Side-chain choices for a nanobody against a bacteriocin immunity protein

The site on this bacteriocin immunity protein, from Bacillota, poses a problem of mixed chemistry. Its helices display nonpolar side chains among amides and charged groups, so a binder must cover greasy surface without stranding polar atoms away from water. Every structure and outcome here is computed, and none comes from a measurement.

Target sequence: MEKDKEQLFYDALCEIADHVGDSLEKPISLSLLCLTHGISNDQKGKLFIGFNQVLNNNSYDDLVLEQFIEKAHKIAPQTTEFDKKVFVAFIKAFSINLIPELYPFSQTL

Starting nanobody: QLQLVESGGGLVQAGGSMRLSCAASRNVYDDSNGWHRQAPGKQRELVAKIIREYIDYADSVKGRFTISRDNTKNTVYLQMNSLKVEDTAVYYCAAYHFSEEQNYWGQGTQVTVSS

Structure prediction before any mutation:
């Protein structure tokens, strides 16, 4: 675990992400979004569980963004500082990387 | 094209255990893999899902069922313990491939839990 190599990995990921068009408007990499917004790998895993709980415990027609925001605030308090655009990007990134059931809802946002 | 084949179903007494297997025709590590079930007269429901290191369970099976995967055999397992009569259903293996945006389903295997 060399800091020099760690920086090179980060730079390579950002370069690739830029070339594939990864942005807040069209998020592609959930993990990079976590890195750039201070979400730890442990918190990413807990968000996976929490967002699935929202989906499993509510009918699709009753889903609203606030249910996911409330869950996220409990799991990762730093998300209270996110504006809506950033949070929507996280939902979209989860939907194409870890939680396909979230994709239809993500498209309403 | 992905083919999924379930095995391991059958008759078991309440309180017993059973393990289901789902053999995939290719590597499914990056897919969302899951088990669903459908009891007579009911809608199909999610039981468990796994993607990479992430696992989620339906509340009704938490603590009793365990999903796992052997990537060297392209096989997904569902270990079912402390079985109840209400677990009686046809169990389906499923995989969702993100880049194709496509679900794949097995033909199902019957699990019957008798009192």
């Amino acid at each position: 675990m060399e800091k020099d190599k760690e920086q090179l990995f980060y730079d390579a990921l950002c370069e690739i992400a830029d070339h594939v068009g990864d942005s807040l408007e069209k998020p592609i990499s959930l993990s990079l979004l976590c890195l750039t917004h201070g979400i730890s790998n442990d918190q990413k895993g807990k968000l996976f569980i929490g967002f699935n709980q929202v989906l499993n415990n509510n009918s699709y027609d009753d889903l609203v963004l606030e249910q996911f925001i409330e869950k996220a605030h409990k799991i990762a308090p730093q998300t209270t500082e996110f504006d809506k655009k950033v949070f929507v990007a996280f939902i979209k990134a989860f939907s194409i990387n870890l939680i396909p059931e979230l994709y239809p809802f993500s498209q309403t946002l | 094209q992905l083919q999924l084949v379930e095995s391991g179903g059958g008759l078991v007494q309440a309180g017993g255990s059973m393990r289901l297997s789902c053999a995939a025709s290719r590597n499914v590590y990056d897919d969302s893999n899951g088990w669903h079930r459908q009891a007579p007269g009911k809608q199909r429901e999610l039981v468990a899902k796994i993607i990479r290191e992430y696992i989620d369970y339906a509340d009704s099976v938490k603590g009793r069922f365990t999903i796992s995967r052997d990537n060297t055999k392209n096989t997904v397992y569902l270990q079912m313990n402390s079985l109840k009569v209400e677990d009686t259903a046809v169990y389906y293996c499923a995989a969702y491939h993100f880049s194709e945006e496509q679900n794949y389903w097995g033909q199902g295997t019957q699990v019957t839990v008798s009192s």

Residues are numbered sequentially along each chain, not by an antibody convention. At the start, the binder's CDR2 loop lays I51 and Y54 against target F48 and L98, while binder K49 and D56 reach polar groups nearby. Binder S32 in CDR1, and Y96 and F98 in CDR3, gather around target P100. This design is the current lead until a mutant improves on it.

1. Changing I to L at binder position 55, in CDR2, is predicted to weaken binding. The isoleucine only grazes target F48 and I49, yet the mutant cannot be placed reliably on the target. Such light contacts do not explain the loss, though isoleucine's branching may help shape the loop.

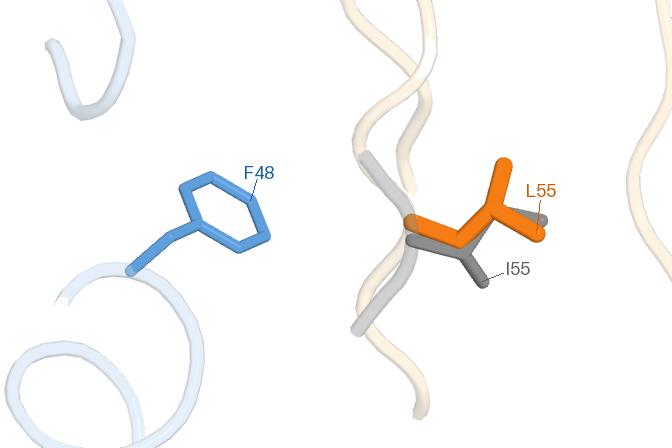
I to L at position 55 beside target F48, with the old side chain gray, the new one orange and the target blue. Throughout, dashed lines are the polar contacts of just the one model drawn; some don't hold up in repeat predictions, and the text doesn't count them.

2. The mutant with Y to L at position 54, also in CDR2, is expected to be a weaker binder. Tyrosine hydrogen-bonds to target K44 and rests against K44, G45, F48 and L98. Leucine yields no dependable pose, plausibly because it lacks both the flat ring and the hydroxyl.

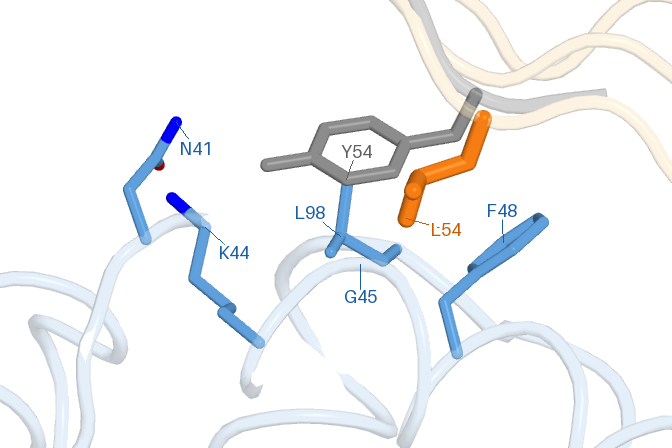
Y to L at position 54, laid onto the earlier pose, with target K44, G45, F48 and L98.

3. In CDR3, N to W at position 103 is expected to enhance affinity. Asparagine has no lasting contact with the target, whereas tryptophan lies against target P100 and E101. Its broad indole ring probably spans a gap that the short amide cannot. This mutant becomes the current lead.

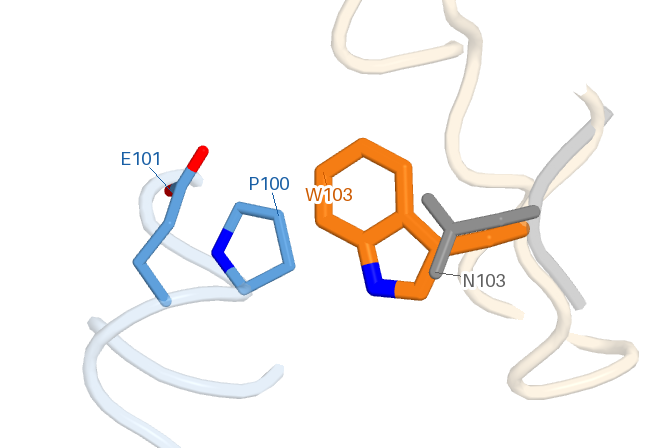
N to W at position 103, with target P100 and E101.

4. Y to F at position 54 is predicted to be harmful. The ring still meets target G45, F48 and L98 and lies against K44, but the hydrogen bond to K44 is gone. Since only the hydroxyl is removed, that bond appears to add something that packing cannot replace.

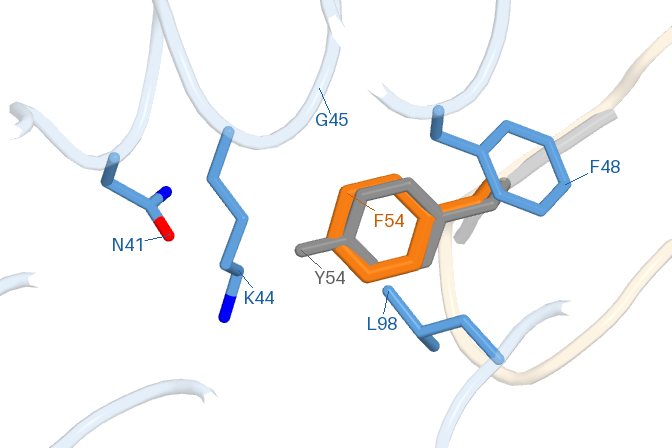
Y to F at position 54, with target K44, G45, F48 and L98.

5. With S to D at position 32, in CDR1, the nanobody is predicted to bind far more weakly. Serine sits against target P100, while the aspartate mutant finds no convincing placement. A larger, negative side chain may crowd this spot and repel nearby target E101.

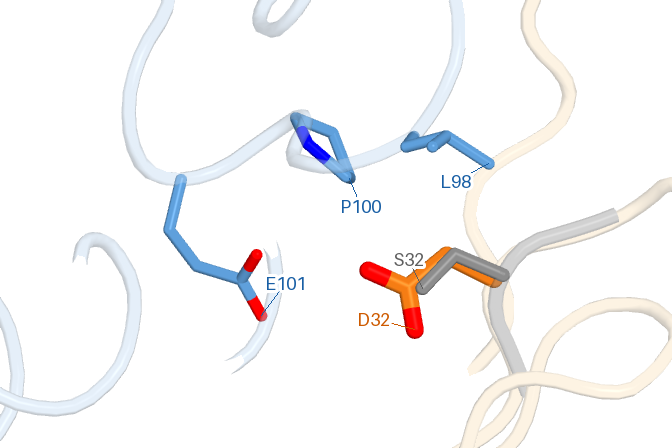
S to D at position 32, with target L98, P100 and E101.

6. D to F at position 56, in CDR2, is predicted to strengthen binding greatly. Aspartate touches target F48 and N52 and hydrogen-bonds to N56. Phenylalanine gives up that bond but lies against all of these residues, adding target I49 and Q53. Covering more of the helix seems to outweigh the lost bond. The mutation joins W103 in the current lead.

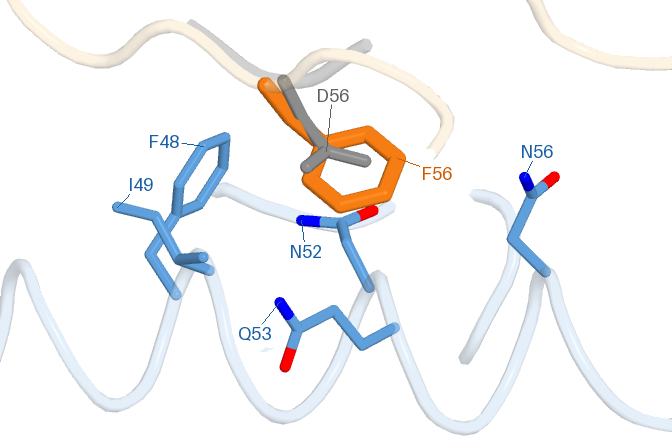
D to F at position 56, with target F48, I49, N52, Q53 and N56.

7. F to L at position 56 is expected to reduce affinity sharply. Leucine keeps target F48, I49 and N52 but falls short of Q53 and N56, and new packing between binder Y54 and target K44 does not compensate. Being nonpolar is apparently not enough without the ring's reach.

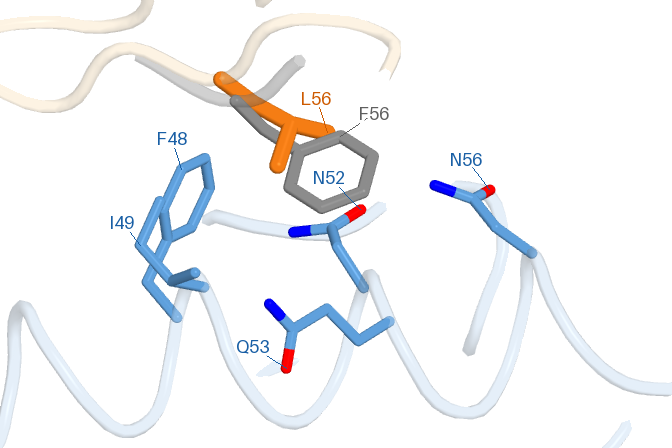
F to L at position 56, with target F48, I49, N52, Q53 and N56.

8. The mutant carrying N to V at position 33, in CDR1, is predicted to bind more tightly. Neither residue keeps in touch with the target, so contacts offer no explanation. Valine favors extended backbone and might steady the neighboring binder S32. The current lead now carries V33, F56 and W103.

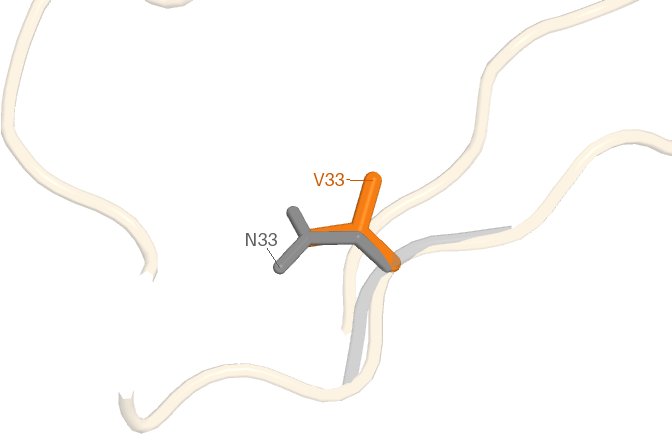
N to V at position 33, with no target residue near enough to draw.

9. Y to M at position 96, in CDR3, is predicted to weaken binding. Tyrosine leans on target P100, whereas methionine meets target F48 and L98 with the nanobody in a different pose. Aromatic rings pair well with proline, so the tyrosine may help fix the binder's orientation.

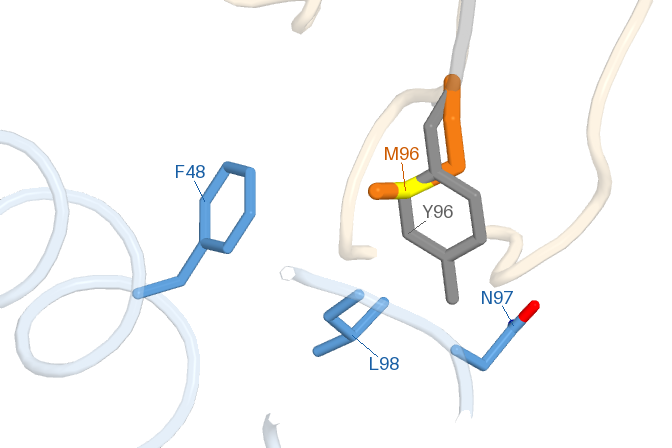
Y to M at position 96, with the old binder laid onto the new pose near target F48, N97 and L98.

10. W to R at position 103 is expected to reduce affinity. Tryptophan covers target P100 and E101, while arginine merely brushes E101 despite its opposite charge. Binder S32 and Y96 gain contacts with that glutamate, and binder F98 trades target N97 and L98 for Y103. A broad surface seems more useful here than a positive charge.

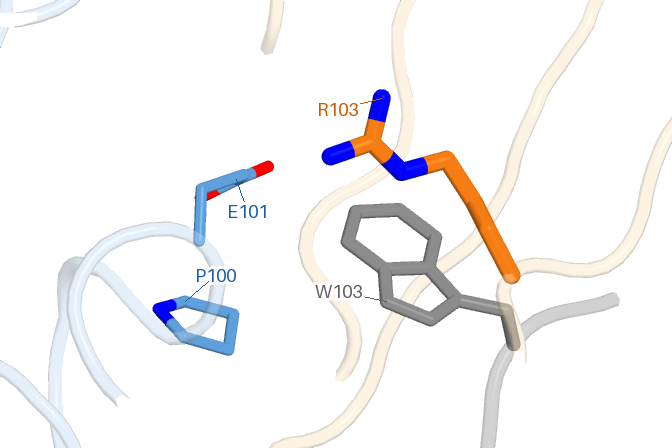
W to R at position 103, with target P100 and E101.

11. F to Y at position 56 is predicted to be harmless. Tyrosine covers the same stretch of helix and adds a hydrogen bond to target N56. The bond may only repay the cost of taking the hydroxyl out of water. With no clear gain, the current lead keeps F56.

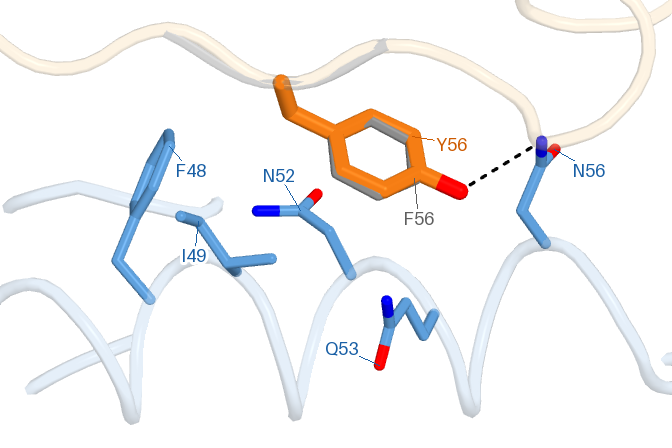
F to Y at position 56, with target F48, I49, N52, Q53 and N56.

12. In CDR2, K to S at position 49 is expected to leave affinity about the same. Lysine forms a salt bridge with target E101 and a hydrogen bond to N52, while serine just skims target F48. Exposed polar pairs often yield little because water competes for them, which may apply here. Binder K49 stays.

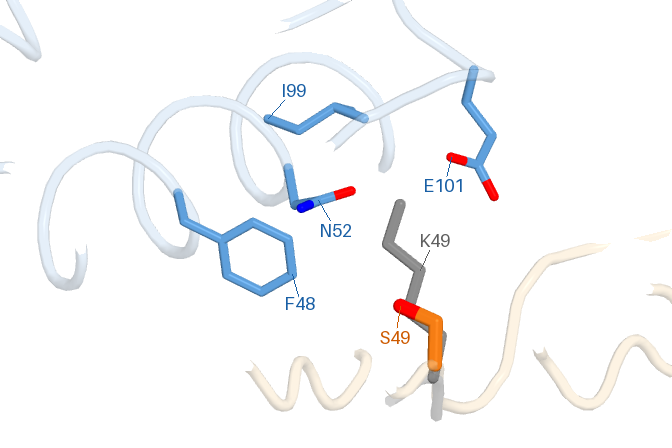
K to S at position 49, with target F48, N52, I99 and E101.

13. F to W at position 98, in CDR3, is predicted to be neutral. Phenylalanine contacts target I96, N97, L98 and P100. Tryptophan contacts target I96, P100 and Y103 and hydrogen-bonds to the I96 backbone. Among other shifts, binder S32 gains a hydrogen bond to target E101, and binder W103 leaves target P100. Gains and losses seem to cancel, and the mutation is not kept.

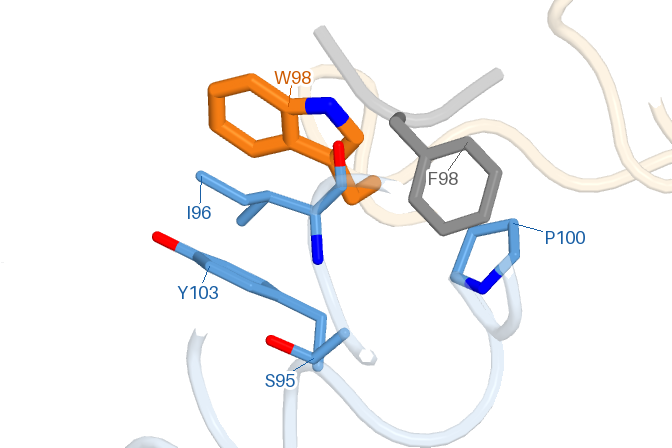
F to W at position 98, with the old binder laid onto the new pose near target I96, P100 and Y103.

14. With F to L at position 98, predicted binding hardly changes. The new leucine holds target I96 and P100 and exchanges target N97 and L98 for Y103, while binder S32 and W103 change contacts as in the previous mutant. An aromatic ring appears optional here, although the current lead retains it.

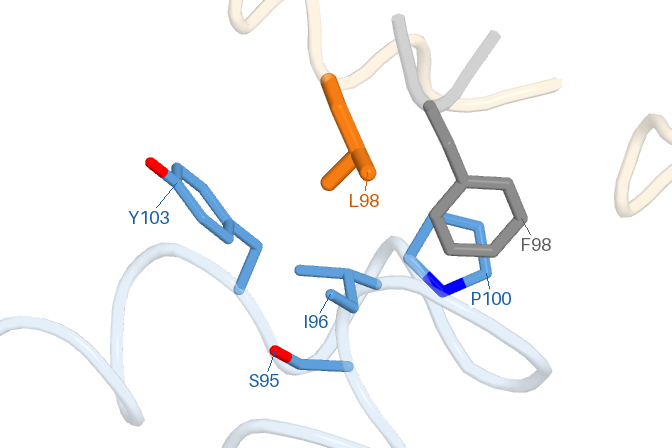
F to L at position 98, with the old binder laid onto the new pose near target I96, P100 and Y103.

15. The mutant with F to M at position 98 is expected to bind about as well as the current lead, which it does not replace. Methionine keeps only target I96 from the old contacts and adds Y103. New contacts from binder Y96 to target E101 and P104, and from binder S32 to E101, may make up the difference.

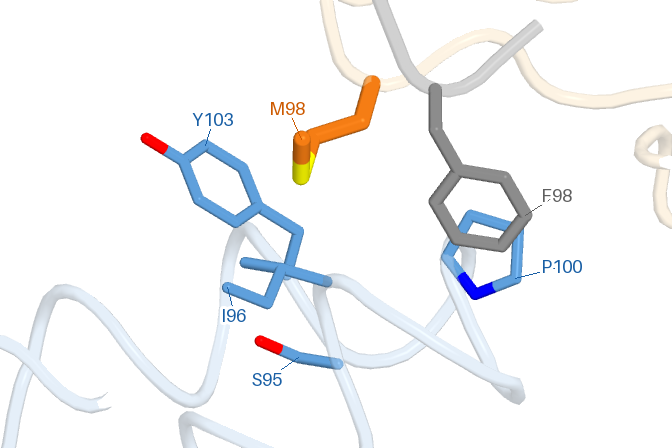
F to M at position 98, with the old binder laid onto the new pose near target I96, P100 and Y103.

16. W to G at position 103 is predicted to be very harmful. Packing against target P100 and E101 vanishes at this position, the nanobody shifts, and binder F56 loses target F48. The tryptophan may brace the wider interface, and glycine's flexibility could add to the damage.

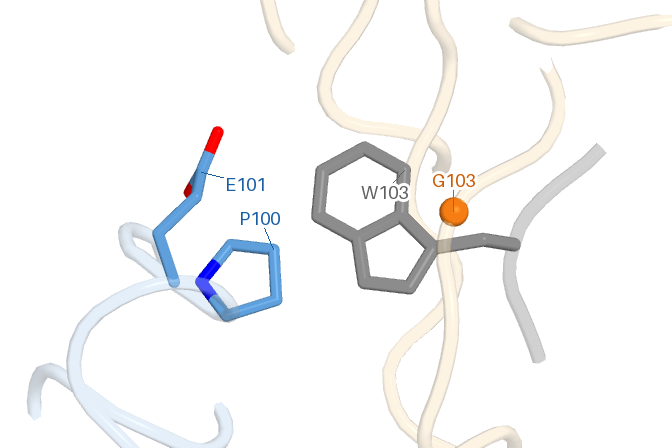
W to G at position 103, with target P100 and E101.

17. Y to L at position 54, now made alongside V33, F56 and W103, is expected to give a much weaker binder. Tyrosine bonds to target K44 and covers G45, F48 and L98, whereas leucine again leaves the pose uncertain. The gains elsewhere do not seem to make this tyrosine dispensable.

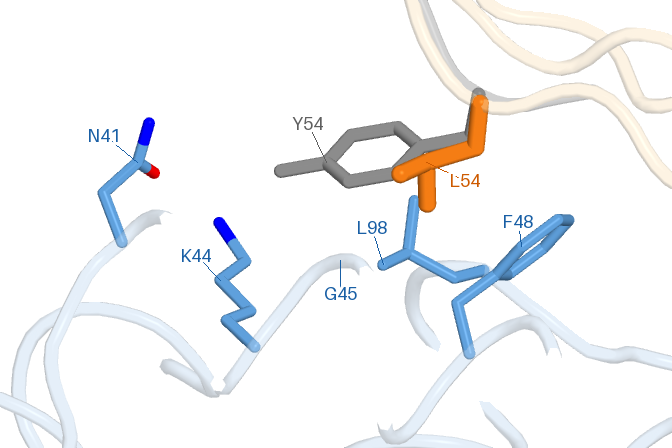
Y to L at position 54, laid onto the earlier pose, with target K44, G45, F48 and L98.

18. F to Q at position 98 is predicted to be harmless, though no improvement. Glutamine gives up target I96, N97 and L98, keeps P100 and gains Y103, while binder S32 and Y96 again engage target E101. That even a polar residue serves suggests the interface can adjust around this position. Binder F98 remains.

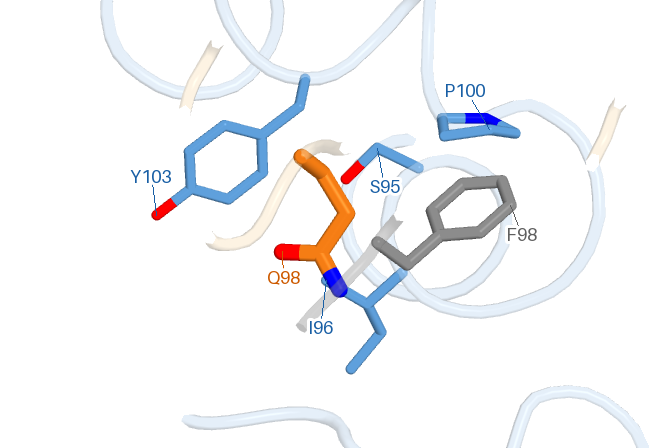
F to Q at position 98, with the old binder laid onto the new pose near target I96, P100 and Y103.

19. F to Q at position 56 is predicted to weaken binding severely. Glutamine touches target F48 and N52 and hydrogen-bonds to the latter, but loses I49, Q53 and N56. As with aspartate, a polar bond seems a poor substitute for a ring lying along the helix.

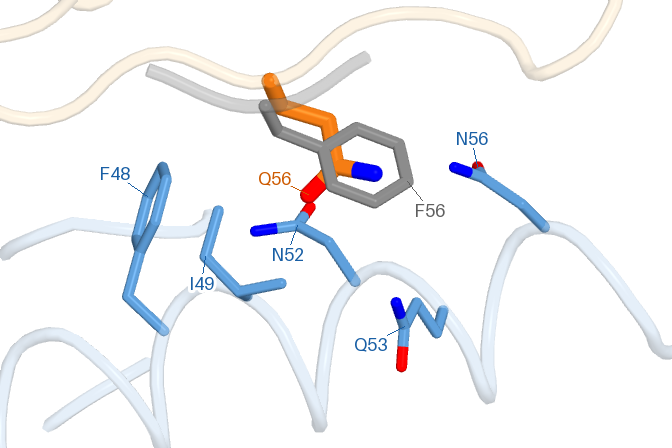
F to Q at position 56, with target F48, I49, N52, Q53 and N56.

The best design overall is mutant 8, which combines N to V at position 33, D to F at position 56 and N to W at position 103. It is expected to be a far stronger binder than the start, and its interface is modelled with confidence.

Final sequence: QLQLVESGGGLVQAGGSMRLSCAASRNVYDDSVGWHRQAPGKQRELVAKIIREYIFYADSVKGRFTISRDNTKNTVYLQMNSLKVEDTAVYYCAAYHFSEEQWYWGQGTQVTVSS

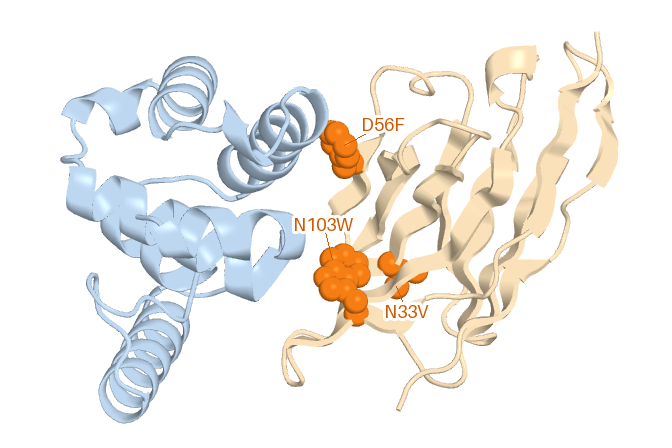
The whole final complex, with the target pale blue, the binder pale orange and the side chains that differ from the start as orange spheres.

For this target, the predictions favor aromatic side chains over both the helix bearing F48 and the patch around P100. On the helix, binder position 56 does best with F or Y, and position 54 with Y, whose hydroxyl reaches target K44. At the proline patch, they favor W at binder position 103, Y at 96 and the small S at 32. Binder V33 and I55 are also preferred, for reasons the contacts do not reveal.

There is more freedom at binder position 98, where F, W, L, M and Q fare alike, and at 49, where S matches K despite losing a salt bridge. The predictions argue most strongly against giving up the rings at binder positions 54, 56 and 103, and against aspartate at 32. Where a ring carries this interface, neither a smaller nonpolar side chain nor a polar one is expected to stand in for it.